The target is a bacterial protein listed under the name dTDP-3-amino-3,4,6-trideoxy-alpha-D-glucopyranose.

Target sequence: MHKPHTQVSAPSPWIQRWSHLIPSGTSVLDVACGSGRHLEWFARLGCKVTGVDRDLSGARQLVPLARLIEADIENGPWPLARDGASEPEMFDAVVVTNYLWRPLMGTLLASLAPGGVLLYETFAAGNETVGRPARPDFLLKNGELLDMCKDLHIVAYENGFVDQPDRFVQRIAALRNFTPSAHSDAPARYAL

Starting minibinder: MLLEEKKVSDKITLRLVDMGDFYVVAVSMKADNGRENMNFFYAKDGKVEDNSAILASYGLQDAPVDPDTYAKFKEEAQKFLDEVRARA

Computed backbone of the complex, before any changes:
């Protein structure tokens, strides 16, 4: 008889769908990581995972080898400064699910290394008709992730309705451009 | 699976993790600037060993530390493993 597992939601299908853009051995930041479901996912893919949340009790159990930073990112300085500077530490991927704090969007973008991938998924306008969150402050406006990512290479974007449970969501997979090589290169082939 | 955690100081925490076929002892050290630096040791059959290609496949890359600090981390990791095994 094995021990019961802590109840943890499966990784988001969106995160799983686009994980091939994030190579093994690269660094991944999960913002508002909660129980650590995506930290576990990327750790199993061989990534160096870092999580930030104000409540790490679940993640410390699920992903005890992850770098976990306890912080209230809505009420304080960004906890991942680069080498004592005010500029954020950069990651090869930044993952955000079910979390929206608009003042943080600039920091999230600044946290992408060149070639870095942003995977962002959260609730959108319309969700107030089917459940929580219902307040406009917690709901993405039509096209908002496209606007946020306008200077990134957008690989995929969804803005619509899903069931089981009923939700209105926006989802994006986008990359920060590399610094161009001095030699001529063929255009990048980001597989769908 | 986390088996045991030990705070050896305000800045240093040890964690023993069961990986199935082997164990990892992680040494976490807080720097003065608040950054957490981690070093990982492979452990099997009661012996702590240096980080290896196996741990790299899990993304477990050591933070740089001077050789004397590294040796102390390894000693602490072995001592911790011995203590946990003695209680089993």
């Amino acid at each position: 008889m094995h021990k019961p597992h802590t109840q943890v939601s499966a990784p988001s299908p969106w995160i799983q769908r686009w994980s091939h853009l994030i190579p093994s051995g690269t660094s991944v930041l999960d913002v508002a990581c909660g129980s650590g479901r995506h930290l576990e996912w990327f750790a199993r893919l061989g990534c160096k995972v870092t999580g930030v949340d104000r409540d790490l009790s679940g993640a410390r159990q699920l992903v005890p080898l992850a770098r976990l930073i306890e912080a209230d990112i809505e009420n304080g300085p960004w906890p991942l400064a680069r080498d004592g500077a005010s500029e954020p530490e950069m990651f090869d991927a930044v993952v955000v699910t079910n979390y929206l704090w608009r003042p943080l969007m600039g920091t999230l973008l600044a946290s992408l290394a060149p070639g870095g991938v942003l995977l962002y998924e959260t609730f959108a306008a319309g969700n107030e008709t089917v459940g929580r969150p219902a307040r406009p402050d917690f709901l993405l406006k039509n096209g908002e992730l496209l606007d946020m990512c306008k200077d990134l290479h957008i690989v995929a974007y969804e803005n619509g309705f899903v069931d089981q449970p009923d939700r209105f969501v926006q989802r994006i997979a986008a990359l920060r451009n590399f610094t161009p090589s001095a030699h001529s290169d063929a255009p990048a082939r980001y597989a769908l | 699976m986390l088996l045991e955690e030990k705070k050896v100081s305000d800045k240093i925490t040890l964690r023993l993790v069961d990986m199935g076929d082997f164990y990892v002892v992680a040494v976490s050290m807080k720097a003065d600037n608040g950054r957490e630096n981690m070093n990982f040791f492979y452990a099997k059959d009661g012996k702590v060993e240096d980080n290896s290609a196996i741990l790299a496949s899990y993304g477990l890359q050591d933070a740089p530390v001077d050789p004397d600090t590294y040796a102390k981390f390894k000693e602490e990791a072995q001592k911790f493993l011995d203590e946990v095994r003695a209680r089993a």

Nothing here was measured experimentally; all structures and binding effects are computational predictions.

## Step 1: R15K

R15, on the binder's second strand, sat close to another positive charge, target R60. The R15K mutant was predicted to bind more avidly than the starting design and became the parent sequence. The lysine hydrogen-bonded to the backbone of target P64. It kept the charge, so the benefit probably came from placing that charge better.

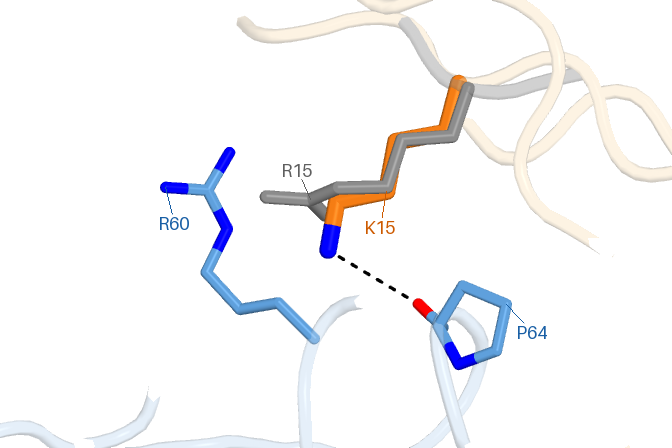
R15K near target R60 and P64, with the old side chain gray, the new one orange and target residues blue. Here and below, any dashes link polar atoms that lie close in one sampled model; only those that persist from model to model count as bonds in the text.

## Step 2: G59N

The binder's loop residue G59 only grazed target G46, C47 and K48. Status of G59N: predicted affinity fell sharply versus the parent sequence, and glycine stayed. The complex could not be modelled reliably, so I can only suggest that the loop, in this background, did not readily accommodate a side chain.

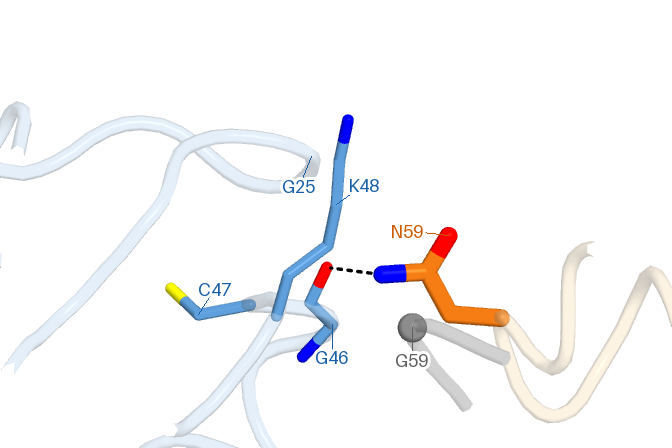
G59N with target G25, G46, C47 and K48.

## Step 3: E5Q

E5, on the binder's first strand, had no lasting contact with the target. With E5Q applied, predicted binding was reduced, and the substitution was dropped. No convincing binding mode emerged. A negative charge was removed, but the contacts do not explain the loss.

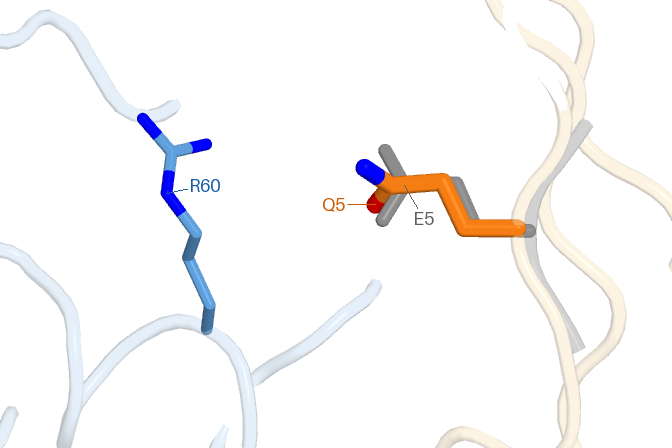
E5Q shown with target R60.

## Step 4: L2I/A26L/M38I/Q61E

Binder L2 rested against target P64, and binder Q61 against target K48. On the binder's third and fourth strands, A26 brushed target L65, and M38 brushed L65 and A66. The quadruple mutant was expected to bind far less avidly than the parent sequence and was discarded. Its placement on the target was uncertain. Reshaping several hydrophobic side chains around P64 and L65 may have spoiled the fit, though no single substitution can be blamed.

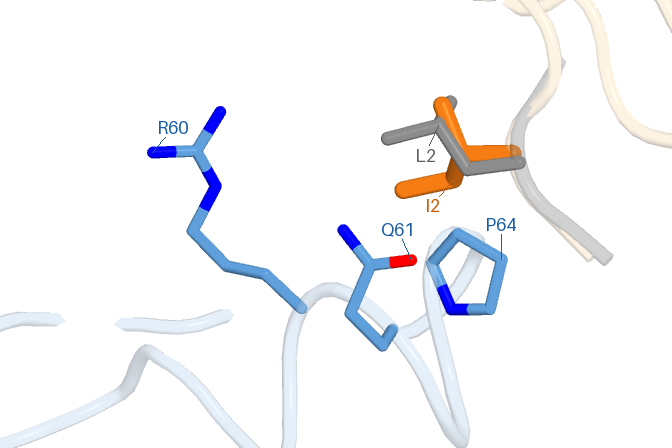
L2I, overlaid on the earlier design's pose, with target R60, Q61 and P64.

## Step 5: E5K/E36R/G59S/L60V

Of these binder residues, only L60, in a loop, made substantial contact, against target L65. E36 lightly touched target R67 and L68, G59 skimmed target G46 to K48, and E5 had no steady partner. Status of the combination: computed affinity was greatly diminished, so the parent sequence stood. There was no trustworthy complex to inspect. The charge reversals, the lost glycine or the shorter side chain at 60 could each have contributed.

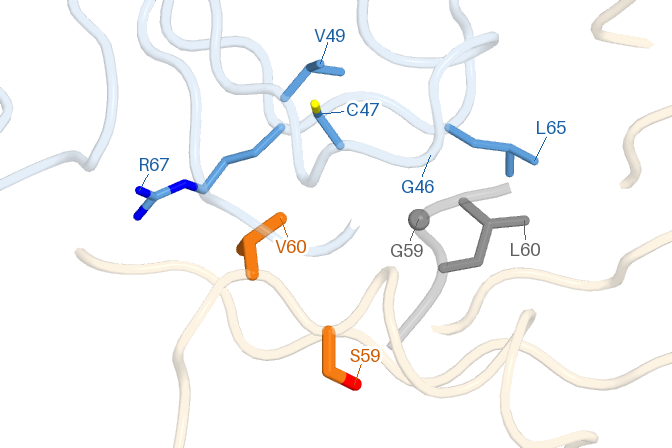
G59S and L60V, superimposed on the earlier pose, with target G46, C47, V49, L65 and R67.

## Step 6: V17W

V17, on the binder's second strand, nestled against target P64 and L65. With V17W applied, modelled binding weakened, and valine was kept. The variant found no well-defined position, plausibly because an indole was too large for a spot that valine already filled.

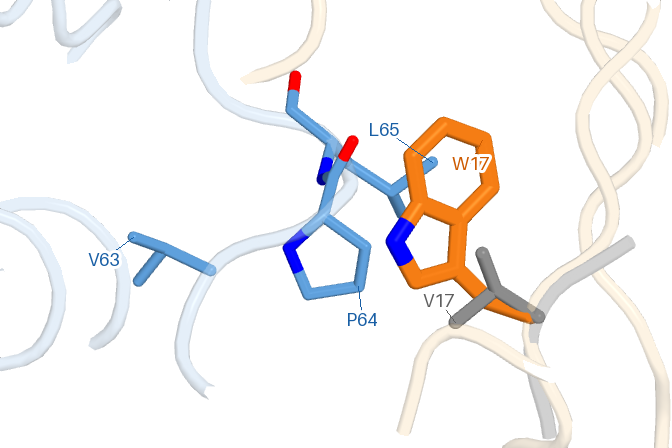
V17W, laid onto the earlier pose, with target V63, P64 and L65.

## Step 7: L60E

Binder L60 made a leucine-to-leucine contact with target L65. The L60E mutant was predicted to bind much less avidly than the parent sequence and was set aside. No reliable arrangement was found. A carboxylate here would presumably sacrifice hydrophobic packing and be costly to strip of water.

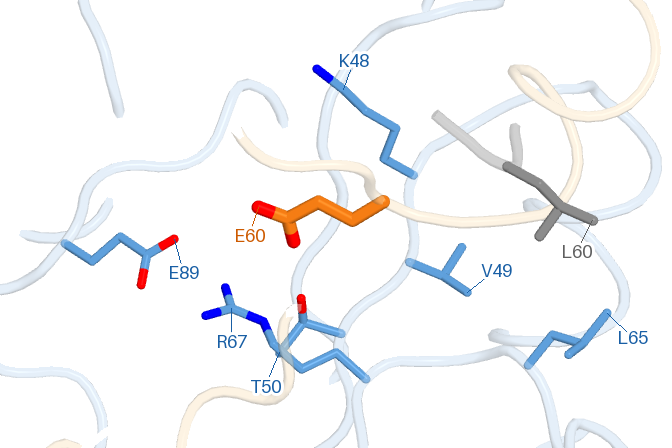
L60E, overlaid on the earlier pose, with target K48, V49, T50, L65, R67 and E89.

## Step 8: L2W

L2, on the binder's first strand, lay against the ring of target P64. Status of L2W: expected affinity dropped steeply versus the parent sequence, and leucine remained. The model could not place this variant with confidence; the broad, rigid tryptophan may have been unable to reproduce leucine's fit.

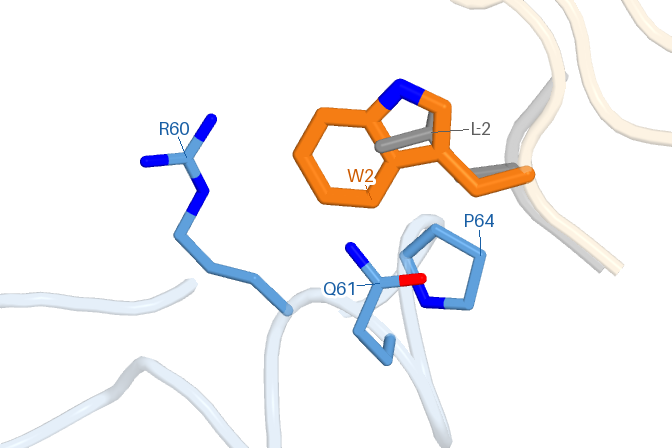
L2W, superimposed on the earlier pose, with target R60, Q61 and P64.

## Step 9: K15W

Binder K15 donated a hydrogen bond to the backbone of target P64. With K15W applied, predicted binding was greatly reduced, so lysine was retained. The bound geometry was unresolved, but tryptophan likely forfeited that bond while adding bulk beside the proline.

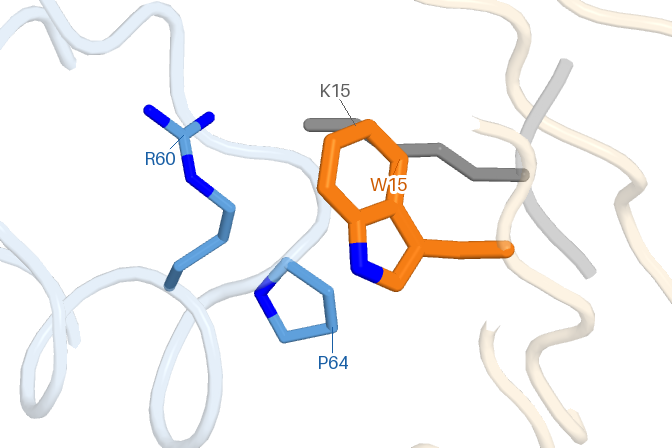
K15W with target R60 and P64.

## Step 10: R35A

R35, on the binder's fourth strand, formed a salt bridge with target E89 but also lay near the like charge of target R67. The R35A mutant was computed to bind more avidly than the parent sequence and was carried forward.

The alanine packed against target I69, and its neighbours engaged as well. Binder E36 gained a salt bridge to target R60 and a backbone-to-backbone hydrogen bond with target L68, while binder N33 bonded to the backbone of target P79. Removing a long, repelled side chain probably let this strand settle against the target's strand, outweighing the lost salt bridge.

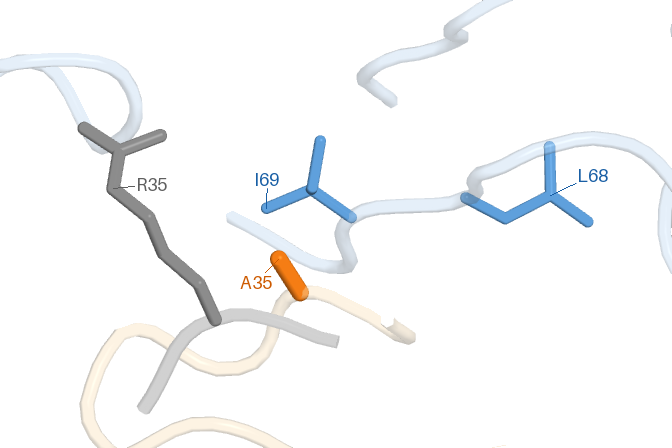
R35A with target L68 and I69, the old binder laid onto the new pose.

## Step 11: L60F

Binder L60 still leaned on target L65. Status of L60F: predicted affinity was far below that of the parent sequence, and the substitution was rejected. No dependable complex resulted. Since both glutamate and phenylalanine fared badly, this position seems to need leucine's size and shape as well as its hydrophobicity.

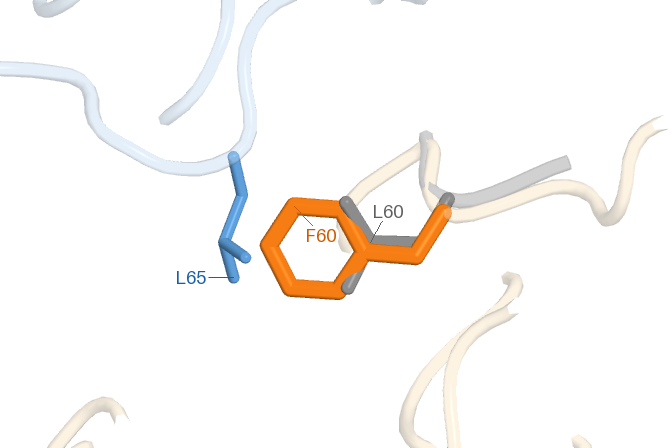
L60F with target L65.

## Step 12: M19V/M38Y/F40Y/Q61E

Binder M38 and F40 pressed against target L65, which binder M19 just reached. Binder Q61 lay along target K48 and hydrogen-bonded to it. With all four substitutions applied, computed binding was reduced, and none was kept.

Y38 hydrogen-bonded to the backbone of target P64, and Y40 to that of L65 while still packing against it. E61 kept the packing with K48 and formed a salt bridge, and V19 remained marginal. New polar bonds must repay the cost of displacing water, and perhaps these did not, but the individual effects cannot be separated.

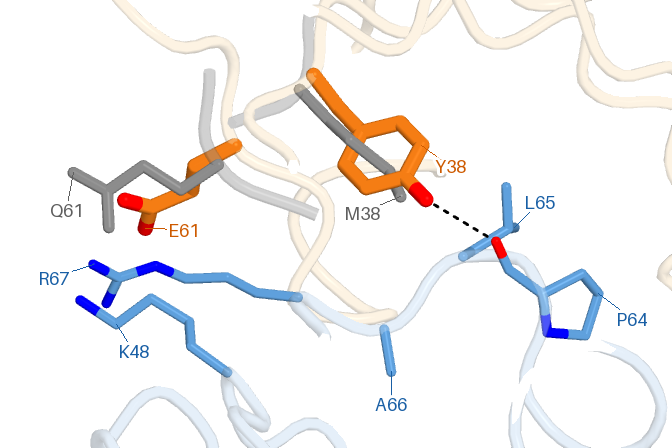
M38Y and Q61E with target K48, P64, L65, A66 and R67.

## Step 13: G59N

In the parent sequence, now carrying A35, binder G59 still made only glancing contact with target G46, C47 and K48. This G59N mutant was predicted to bind more avidly and was adopted.

The asparagine hydrogen-bonded to the backbone of target G46 and packed against K48, which binder Q61 released. Binder K30 gained packing and a salt bridge with target E70, although it also approached the positive target R60. The same substitution had been very unfavorable in step 2, and the backgrounds differed only by R35A. I infer that the reseated fourth strand allowed the loop to use an asparagine.

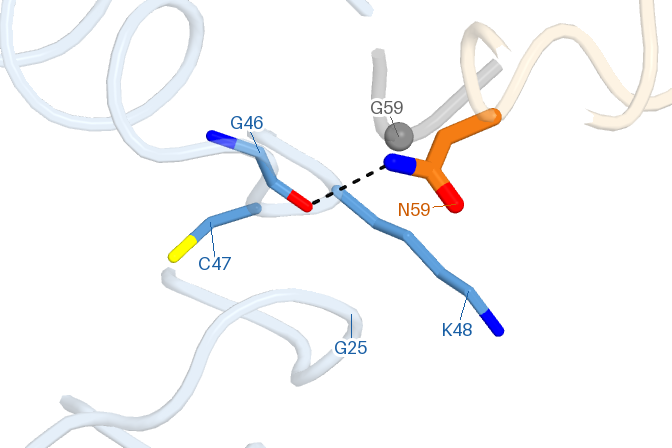
G59N alongside target G25, G46, C47 and K48.

## Step 14: D32K/D50S/N51D/Y70K

Binder D32, D50 and N51 lay in loops and Y70 in the second helix, all without persistent target contacts. Status of the set: predicted affinity improved over the parent sequence, and all four were carried forward. The new residues did not engage the target either, and packing was lost between binder K15 and target P64, and between binder K30 and target E70. The contacts leave the gain unexplained; net charge or loop conformation might have mattered.

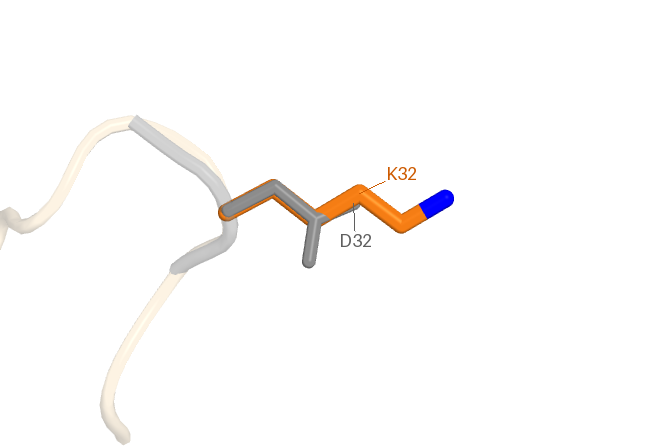
D32K, with no target residue close enough to draw.

## Step 15: E49L

E49, on the binder's fifth strand, had no stable partner on the target. With E49L applied, expected binding was reduced, and glutamate stayed. Leucine made no steady contact either, so any cause was probably indirect, such as an effect on the binder's own fold.

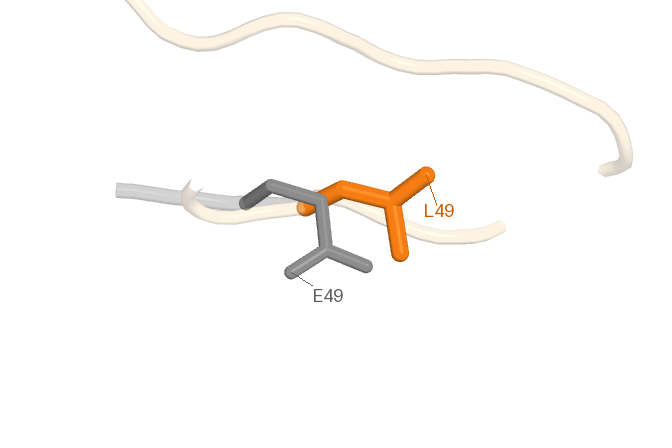
E49L, with no target residue within drawing range.

## Step 16: D62E

Binder D62 followed Q61 in the loop and made no sustained target contact. The D62E mutant was predicted to bind more avidly than the parent sequence and was kept. E62 itself remained unengaged, but binder Q61 now packed against target K48 and R67 and hydrogen-bonded to the backbone of target V49. The extra methylene may have adjusted the loop to its neighbour's advantage.

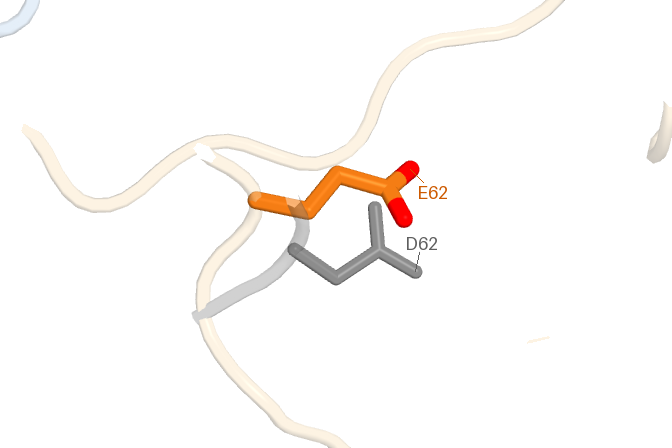
D62E, with no target residue near enough to show.

## What the predictions favor

The best design came from step 16 and carried R15K/D32K/R35A/D50S/N51D/G59N/D62E/Y70K. It was predicted to bind far better than the starting design, with a confidently modelled interface.

Final sequence: MLLEEKKVSDKITLKLVDMGDFYVVAVSMKAKNGAENMNFFYAKDGKVESDSAILASYNLQEAPVDPDTKAKFKEEAQKFLDEVRARA

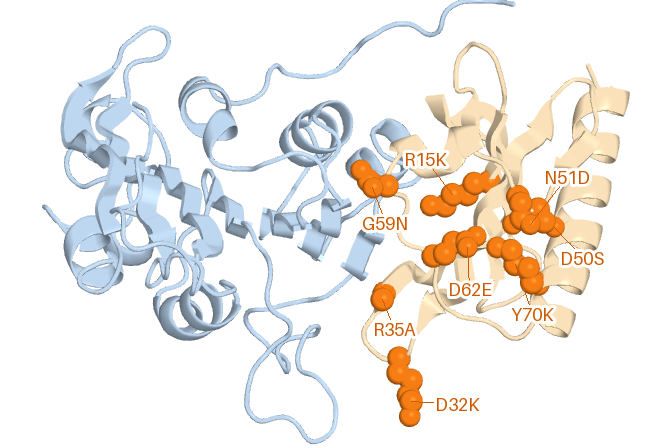
The final complex, with the target pale blue, the binder pale orange and side chains that differ from the start as orange spheres.

The predictions favor a closely fitted hydrophobic surface around target P64 and L65, supplied by binder L2, V17, M19, V24, M38, F40 and L60, with a lysine at 15 bonding to the P64 backbone. They argue against tryptophan at 2, 15 or 17, and against glutamate or phenylalanine at 60.

Along target L68 to E70, they favor backbone pairing through binder G34 and E36. A small alanine suits position 35 between them, with the glutamate at 36 reaching target R60 and binder N33 meeting target P79. Around target G46 to V49, they favor the neutral amides of binder N59 and Q61, which combine packing with hydrogen bonds to the backbone, although N59 helped only once A35 was present.

Away from the interface, the predictions support keeping binder E5 and E49, using glutamate at 62 and taking the step 14 substitutions as a group. Extra polar contacts alone did not ensure better predicted binding, and a rejected substitution can merit another try once the interface has shifted.